The target was a bacterial nucleotidyltransferase, with the sequence: MHEKKEHLNLTALGNAISTFKDALNEYRKDELNTYVRDSVIQRFEYCYDLSKKMLIRHLKTMGESDLDTQSLADIIRLGAKKGVLLHSWDVWSIYKDNRNATSHGYNETVAIKIVSQLDGFSKELDYFLEKLHRYHDH

The starting nanobody, numbered sequentially along its chain, was: QVQLQESGGGLVQPGGSLRLSCAASGSISSYYFLGWYRQPPGKQREWVATIFQSGDTEYADSVKGRFAISRDNAKNTVYLQMNDLKPEDTAVYYCNARSASSSSWGQGTQVTVSS

Predicted structure:
Amino acid sequence: MHEKKEHLNLTALGNAISTFKDALNEYRKDELNTYVRDSVIQRFEYCYDLSKKMLIRHLKTMGESDLDTQSLADIIRLGAKKGVLLHSWDVWSIYKDNRNATSHGYNETVAIKIVSQLDGFSKELDYFLEKLHRYHDH
Amino acid sequence: QVQLQESGGGLVQPGGSLRLSCAASGSISSYYFLGWYRQPPGKQREWVATIFQSGDTEYADSVKGRFAISRDNAKNTVYLQMNDLKPEDTAVYYCNARSASSSSWGQGTQVTVSS
């Protein structure tokens, strides 16, 4: 039995979501501001990476095994089946593809495409935080 | 952070209705979600209902179709309309709100459903 030394940190996720939402809101005020757009994308990257890590940690605390041998798609489907994610892989694959695009450099057309999906991602993050809140934040 | 104060609890017969209110000391429009929990006598606190910033709602299976959560951002108030109350609904009801860094809880209001 492996003893976890780190607890699920809902404050860190909440803070990441806050900075992401602030940047997205600023971008919506002036969509010609490419500095803000790049900030939104950077904060999307962080929220996506953190959400993936926290999903895996949460599923382990619920007794799920063999997560390290499963694809990301299967992990996301399990999260959706357990009611922890608002959408399943059909939506999350879009976020994964957008996350991959940020890792290899991107032009303005790709940046605009990525940001076009982020209102939906913001709702996904809220849902995820609320589900974790039910299990961990009393 | 905001302070939350519940009201509207009381004694009601089975089949009756109550509306709980949760007044916030400040703006709730930016909160990610607000919700209601309850603690039955001798049991742990359990989730009842949530309303998200989007307006979407969710309910525990035991209350679906009987309870309705709503919010009025202009009044900084969250409501729980409870219909067709059952003895099993007897509990202290707590309001909860989640912001970026923390959550806030009210002091609770007692609901007693007595046959």

Nothing here was measured experimentally: all structures and effects on binding are computational predictions.

Consider first E58F, in CDR2 of the binder. Relative to the starting design, it lowered the predicted affinity sharply. The glutamate had formed salt bridges with the target's K131 and R134, although it also lay close to the like-charged E130. The variant could not be placed reliably on the target. Phenylalanine removed the like-charge pairing but could form neither salt bridge, and the bridges probably mattered more. The starting design remained the running best.

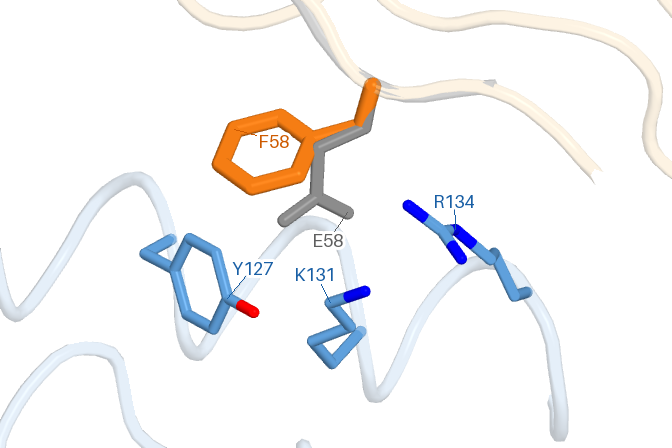
E58F laid onto the earlier design's pose near target Y127, K131 and R134, with the old side chain gray, the new one orange and target residues blue. In every panel, a dashed line is a polar contact in that particular model; some don't hold up in repeat predictions, and the text doesn't count them.

Under the S101P substitution in CDR3, interaction with the target was predicted to be strongly disfavoured. The serine had made a hydrogen bond to the target's T11 through its backbone, and with proline no dependable binding arrangement emerged. Proline lacks an amide hydrogen and restricts the shape of a loop, either of which might have disturbed this contact. Serine was retained.

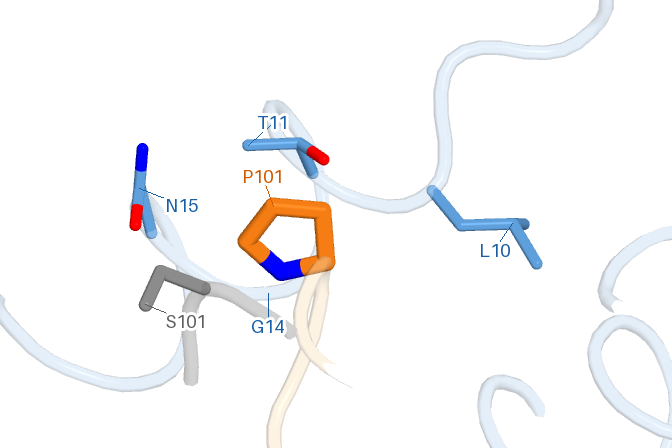
S101P laid onto the earlier design's pose near target L10, T11, G14 and N15.

The A100L variant, also in CDR3, was predicted to bind far worse and was dropped. Alanine had only grazed the target's T11, G14, N15 and S18, and the leucine variant yielded no trustworthy complex. Light contact does not necessarily mean spare room: the loop may have lain too close to this helix to admit a larger side chain.

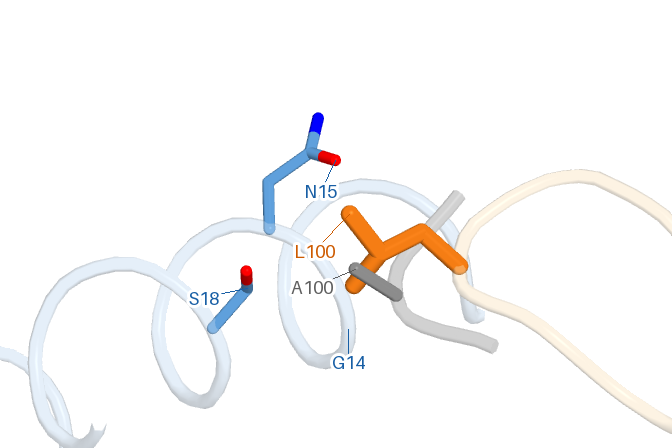
A100L beside target G14, N15 and S18.

The next step made F33S in CDR1, and the computed consequence for complex formation was a gain. Phenylalanine had rested against the target's L129, E130 and H133, whereas serine formed a hydrogen bond to E130. Other binder residues changed partners too. R98 gained a salt bridge with E130, and T50 gained a hydrogen bond to R134. Y32 came against E130, giving up its contacts with I17 and K21 and its hydrogen bond to the backbone of S18.

Removing the ring apparently let the binder settle differently and surround the E130 carboxylate with better polar partners. The F33S design became the running best.

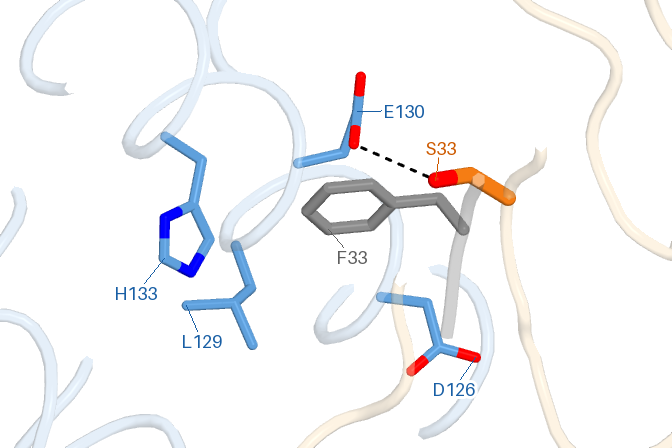
F33S beside target D126, L129, E130 and H133.

For Y32R in CDR1, the model expected binding to fall steeply. In the running best, this tyrosine lay across the target's D126, L129 and E130. Arginine might seem a natural partner for two acidic residues, but the variant's position on the target was uncertain. The ring probably supplied a fit against the leucine and its neighbours that a flexible, charged chain could not reproduce. Tyrosine stayed.

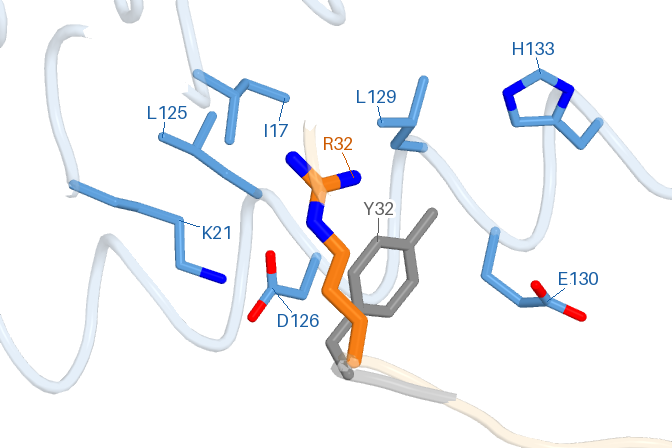
Y32R laid onto the earlier design's pose near target K21, D126, L129, E130 and H133.

Placed within the binder's CDR2, F52R was predicted to disfavour binding heavily. Phenylalanine had pressed against the target's Y127 and E130, and the arginine variant found no convincing way to dock. The substitution removed an aromatic partner for Y127 and may also have brought positive charge too near the target's K131 and R134. It was not kept.

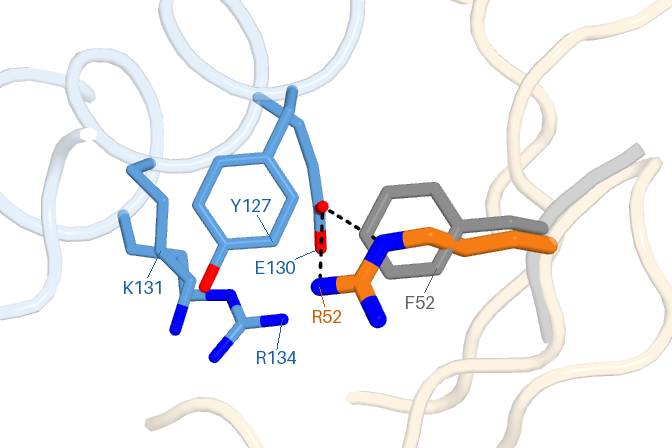
F52R beside target Y127, E130, K131 and R134.

Consider next Y32W. Relative to the running best, the predicted affinity was lowered. Tryptophan still met the target's L129 and E130, but it touched H133 in place of the D126 that tyrosine had reached. Aromatic character seemed to preserve much of the fit, since the loss was smaller than with arginine, but the larger ring system apparently suited this surface less well. The running best kept Y32.

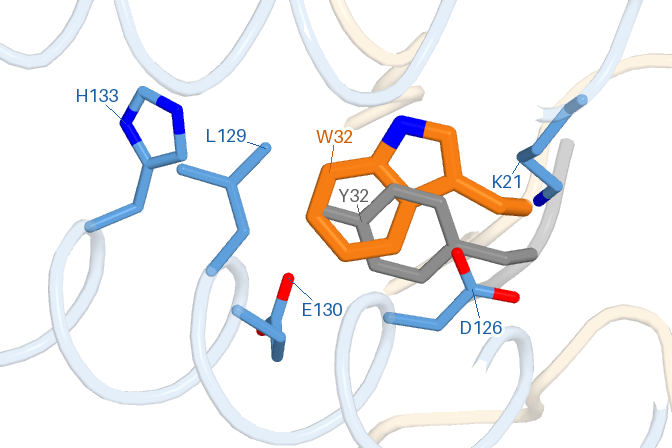
Y32W beside target D126, L129, E130 and H133.

Under S33T, the modelled interaction with the target was disfavoured. Threonine kept serine's hydrogen bond to the target's E130 and also leaned against that residue, while the binder's F52 picked up a contact with D126. These added contacts did not account for the loss. One possibility is that the extra methyl group crowded a site better suited to a very small side chain. Serine remained.

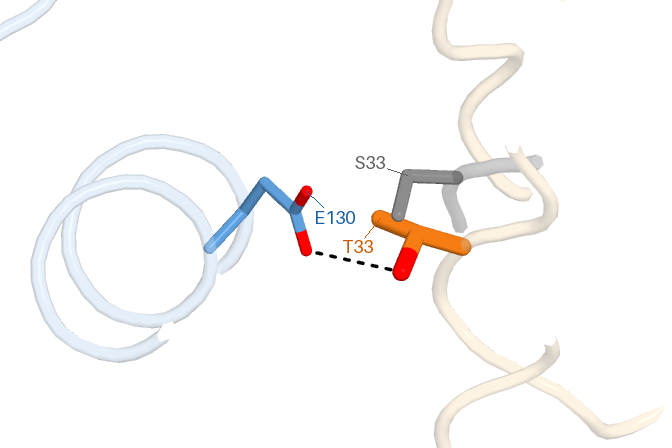
S33T beside target E130.

The R98N variant, in CDR3, was expected to bind much worse and was set aside. Arginine had formed salt bridges with the target's E130 and D137 while lying against H133. With asparagine, the complex could not be modelled with confidence. The amide was still polar, but it had no charge and was probably too short to span the two carboxylates.

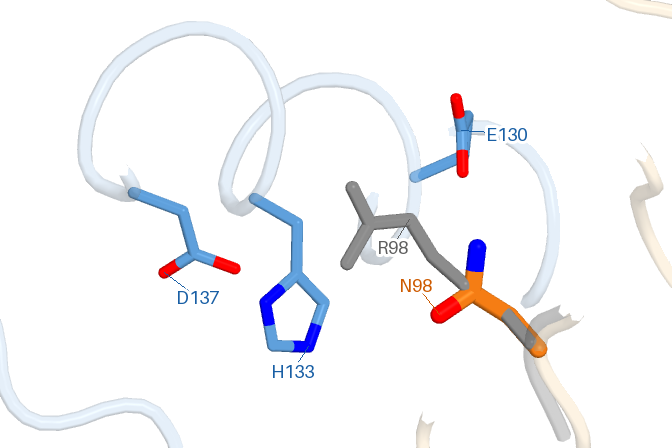
R98N laid onto the earlier design's pose near target E130, H133 and D137.

The following step made R98Y, and the computed consequence was a large loss. In principle, tyrosine could have stacked on the target's H133 and offered a hydrogen bond to E130 or D137, but no reliable placement was found. Greater size and a hydroxyl group seemed a poor exchange for two salt bridges, and arginine was retained.

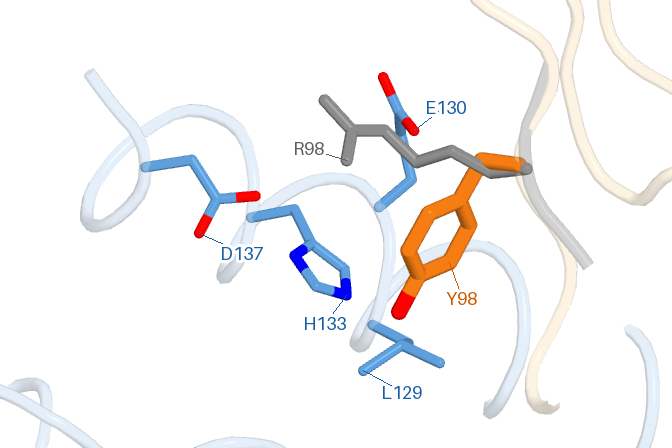
R98Y laid onto the earlier design's pose near target L129, E130, H133 and D137.

For F52Y in CDR2, the model expected binding to rise substantially. Tyrosine preserved phenylalanine's contacts with the target's Y127 and E130 and extended them to D126. The added hydroxyl may have suited this acidic surface while leaving the aromatic fit intact. No new hydrogen bond was identified, however, so the contacts only partly explained the size of the gain. The design carrying F33S and F52Y became the running best.

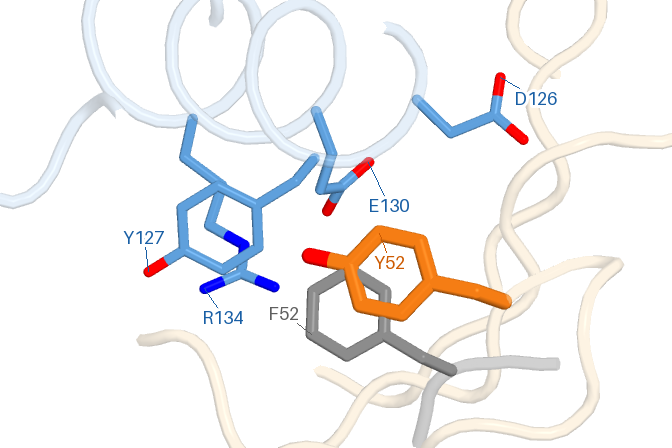
F52Y beside target D126, Y127, E130 and R134.

Introduced into CDR3 of this design, R98W was predicted to disfavour binding severely. Arginine had still linked the target's E130 and D137 across H133, and the tryptophan variant had no well-defined position on the target. Asparagine, tyrosine and tryptophan differ widely in size but are all neutral, which suggested that a positive charge with long reach was what this site needed. R98 stayed.

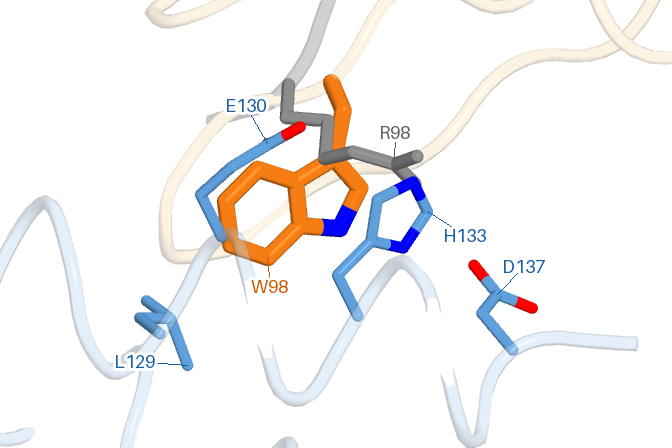
R98W beside target L129, E130, H133 and D137.

Consider now Y52V. Relative to the running best, the predicted affinity was greatly lowered. Tyrosine had covered the target's D126, Y127 and E130, whereas valine gave no credible complex. Although hydrophobic, valine is short and branched, and it probably could not cover the same stretch of helix. The substitution was discarded.

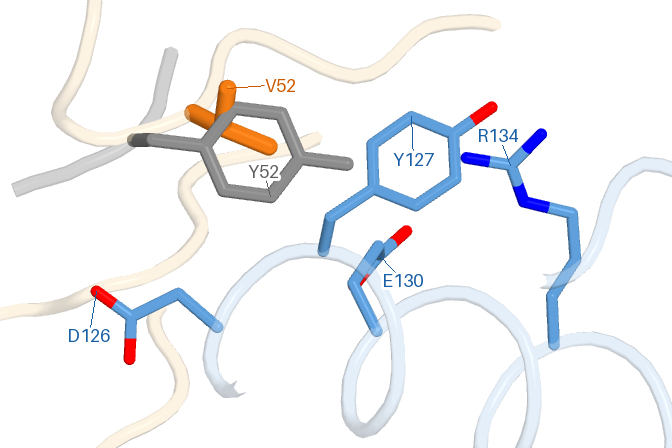
Y52V beside target D126, Y127, E130 and R134.

Under Y52T, interaction with the target was predicted to be strongly disfavoured. Threonine retained a hydroxyl group but held it close to the backbone, without the ring that had met the target's D126, Y127 and E130. How this variant would dock was left unresolved. Taken with the arginine and valine results, this implied that the ring was the main requirement, with a hydroxyl helping when carried on it. Tyrosine was kept.

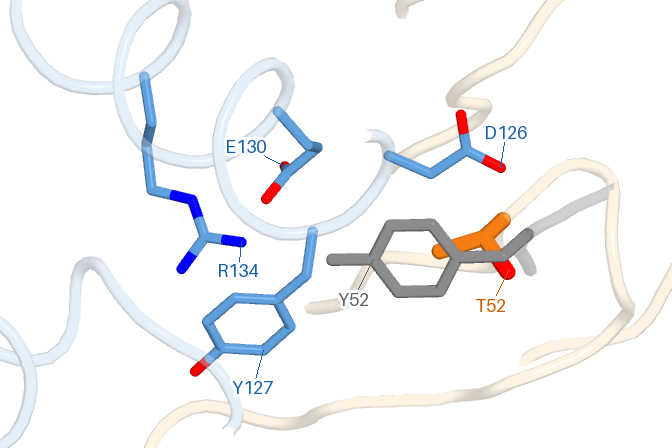
Y52T beside target D126, Y127, E130 and R134.

The T50V variant, in CDR2, was predicted to bind far worse and was rejected. Threonine had formed a hydrogen bond to the target's R134, while valine simply rested against E130. The two side chains have nearly the same shape and differ by a hydroxyl versus a methyl group. The loss therefore probably reflected the missing hydrogen bond and the placing of a nonpolar group among charged residues.

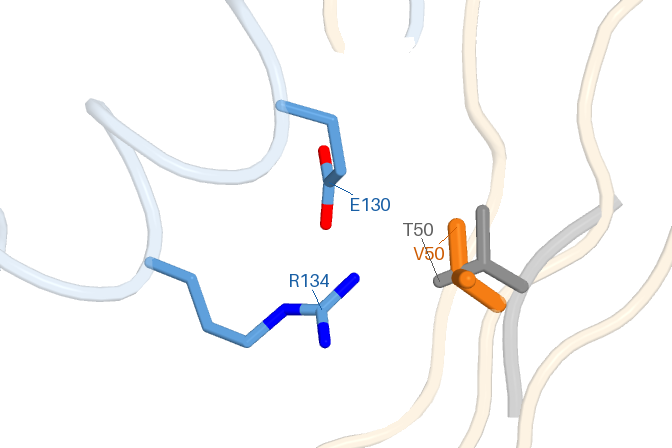
T50V beside target E130 and R134.

Another step made E58I in CDR2, and the computed consequence was a large loss. Glutamate had kept its salt bridges with the target's K131 and R134, and without it the binder could not be positioned with any certainty. An aliphatic side chain thus fared poorly here, as an aromatic one had, which pointed to a need for negative charge opposite this basic pair. E58 remained.

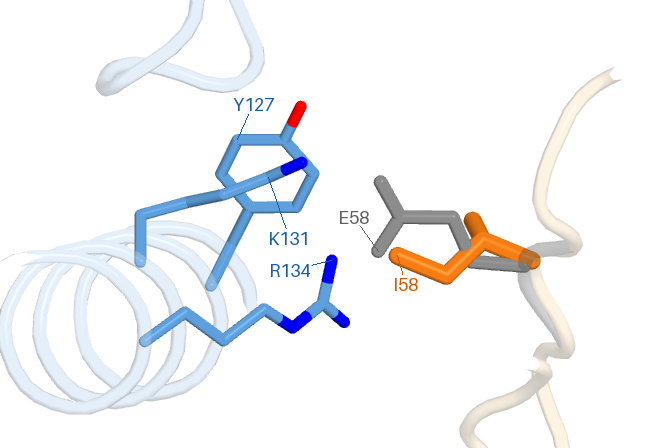
E58I laid onto the earlier design's pose near target Y127, K131 and R134.

For Q53N in CDR2, the model expected binding to fall. Glutamine had formed a hydrogen bond with the target's K21, but asparagine only brushed that lysine. Both carry the same amide group, so the likely cause was reach: one fewer methylene left the amide too far away. The running best kept glutamine.

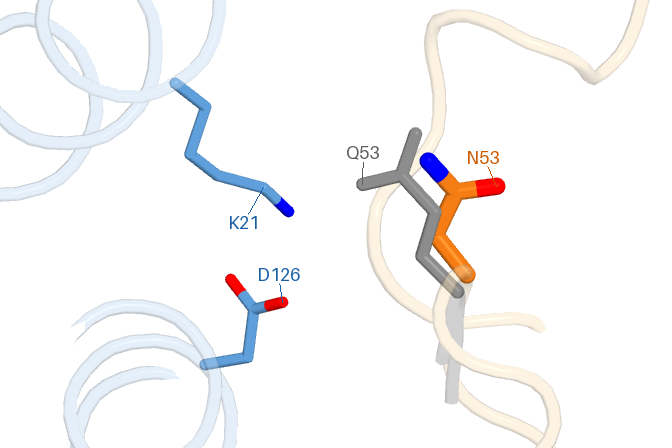
Q53N beside target K21 and D126.

Within the binder's CDR1, S33P was predicted to disfavour binding strongly. Serine had donated a hydrogen bond to the target's E130, and the proline variant produced no dependable model of the complex. Proline is compact, but it has no hydroxyl and may also have distorted the backbone next to Y32. Serine, both small and polar, was the most favourable of the residues tried here and was retained.

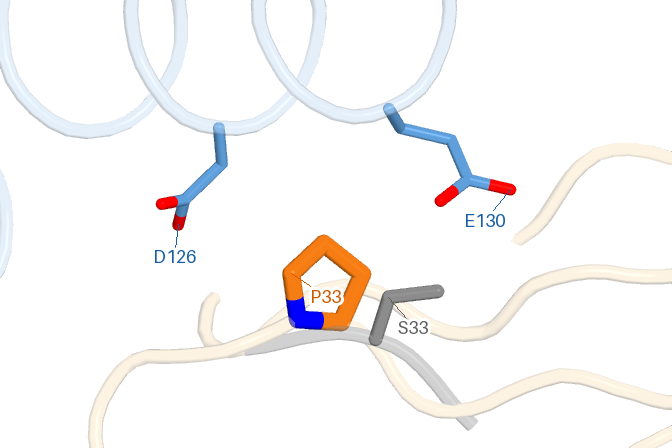
S33P beside target D126 and E130.

The best design overall carried F33S and F52Y. It was predicted to bind far better than the starting nanobody, and its interface was modelled with confidence. Its sequence was: QVQLQESGGGLVQPGGSLRLSCAASGSISSYYSLGWYRQPPGKQREWVATIYQSGDTEYADSVKGRFAISRDNAKNTVYLQMNDLKPEDTAVYYCNARSASSSSWGQGTQVTVSS

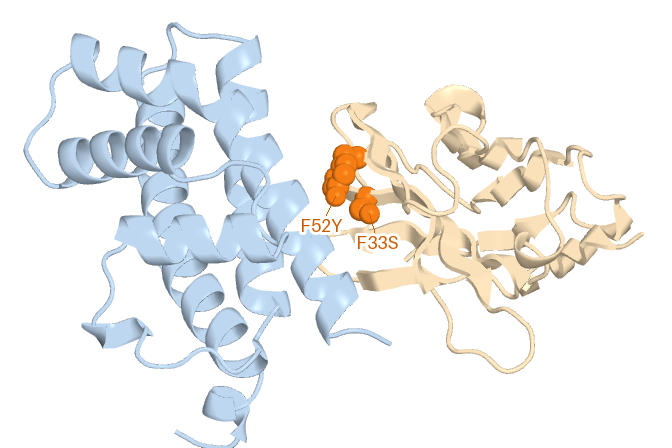
The final complex, with the target pale blue, the binder pale orange and the side chains that differ from the start shown as orange spheres.

The predictions favoured a binder built around the target's helix from K123 to R134 and the loop residue D137 beyond it, with E130 at the centre. Charges were best matched on both sides: arginine at binder position 98 to bridge E130 and D137, and glutamate at 58 to pair with K131 and R134. Tyrosine was preferred at 32, against D126, L129 and E130, and at 52, against D126, Y127 and E130. Hydrogen bonds called for polar side chains of suitable size, namely serine at 33 for E130, threonine at 50 for R134, and glutamine at 53 for K21. Alanine at 100 suited the close approach to the target's G14. The binder's framework W47 and CDR2 S54 also touched R134 and K123, respectively, but were never varied.

The predictions argued against neutral replacements at 58 or 98, non-aromatic residues at 32 or 52, and tryptophan at 32. They also disfavoured extra bulk at 33 or 100, loss of the hydroxyl at 50, a shorter amide at 53, and proline at 33 or 101. Acidic residues on the target were not reason enough to add arginine, and additional contacts did not by themselves improve predicted binding.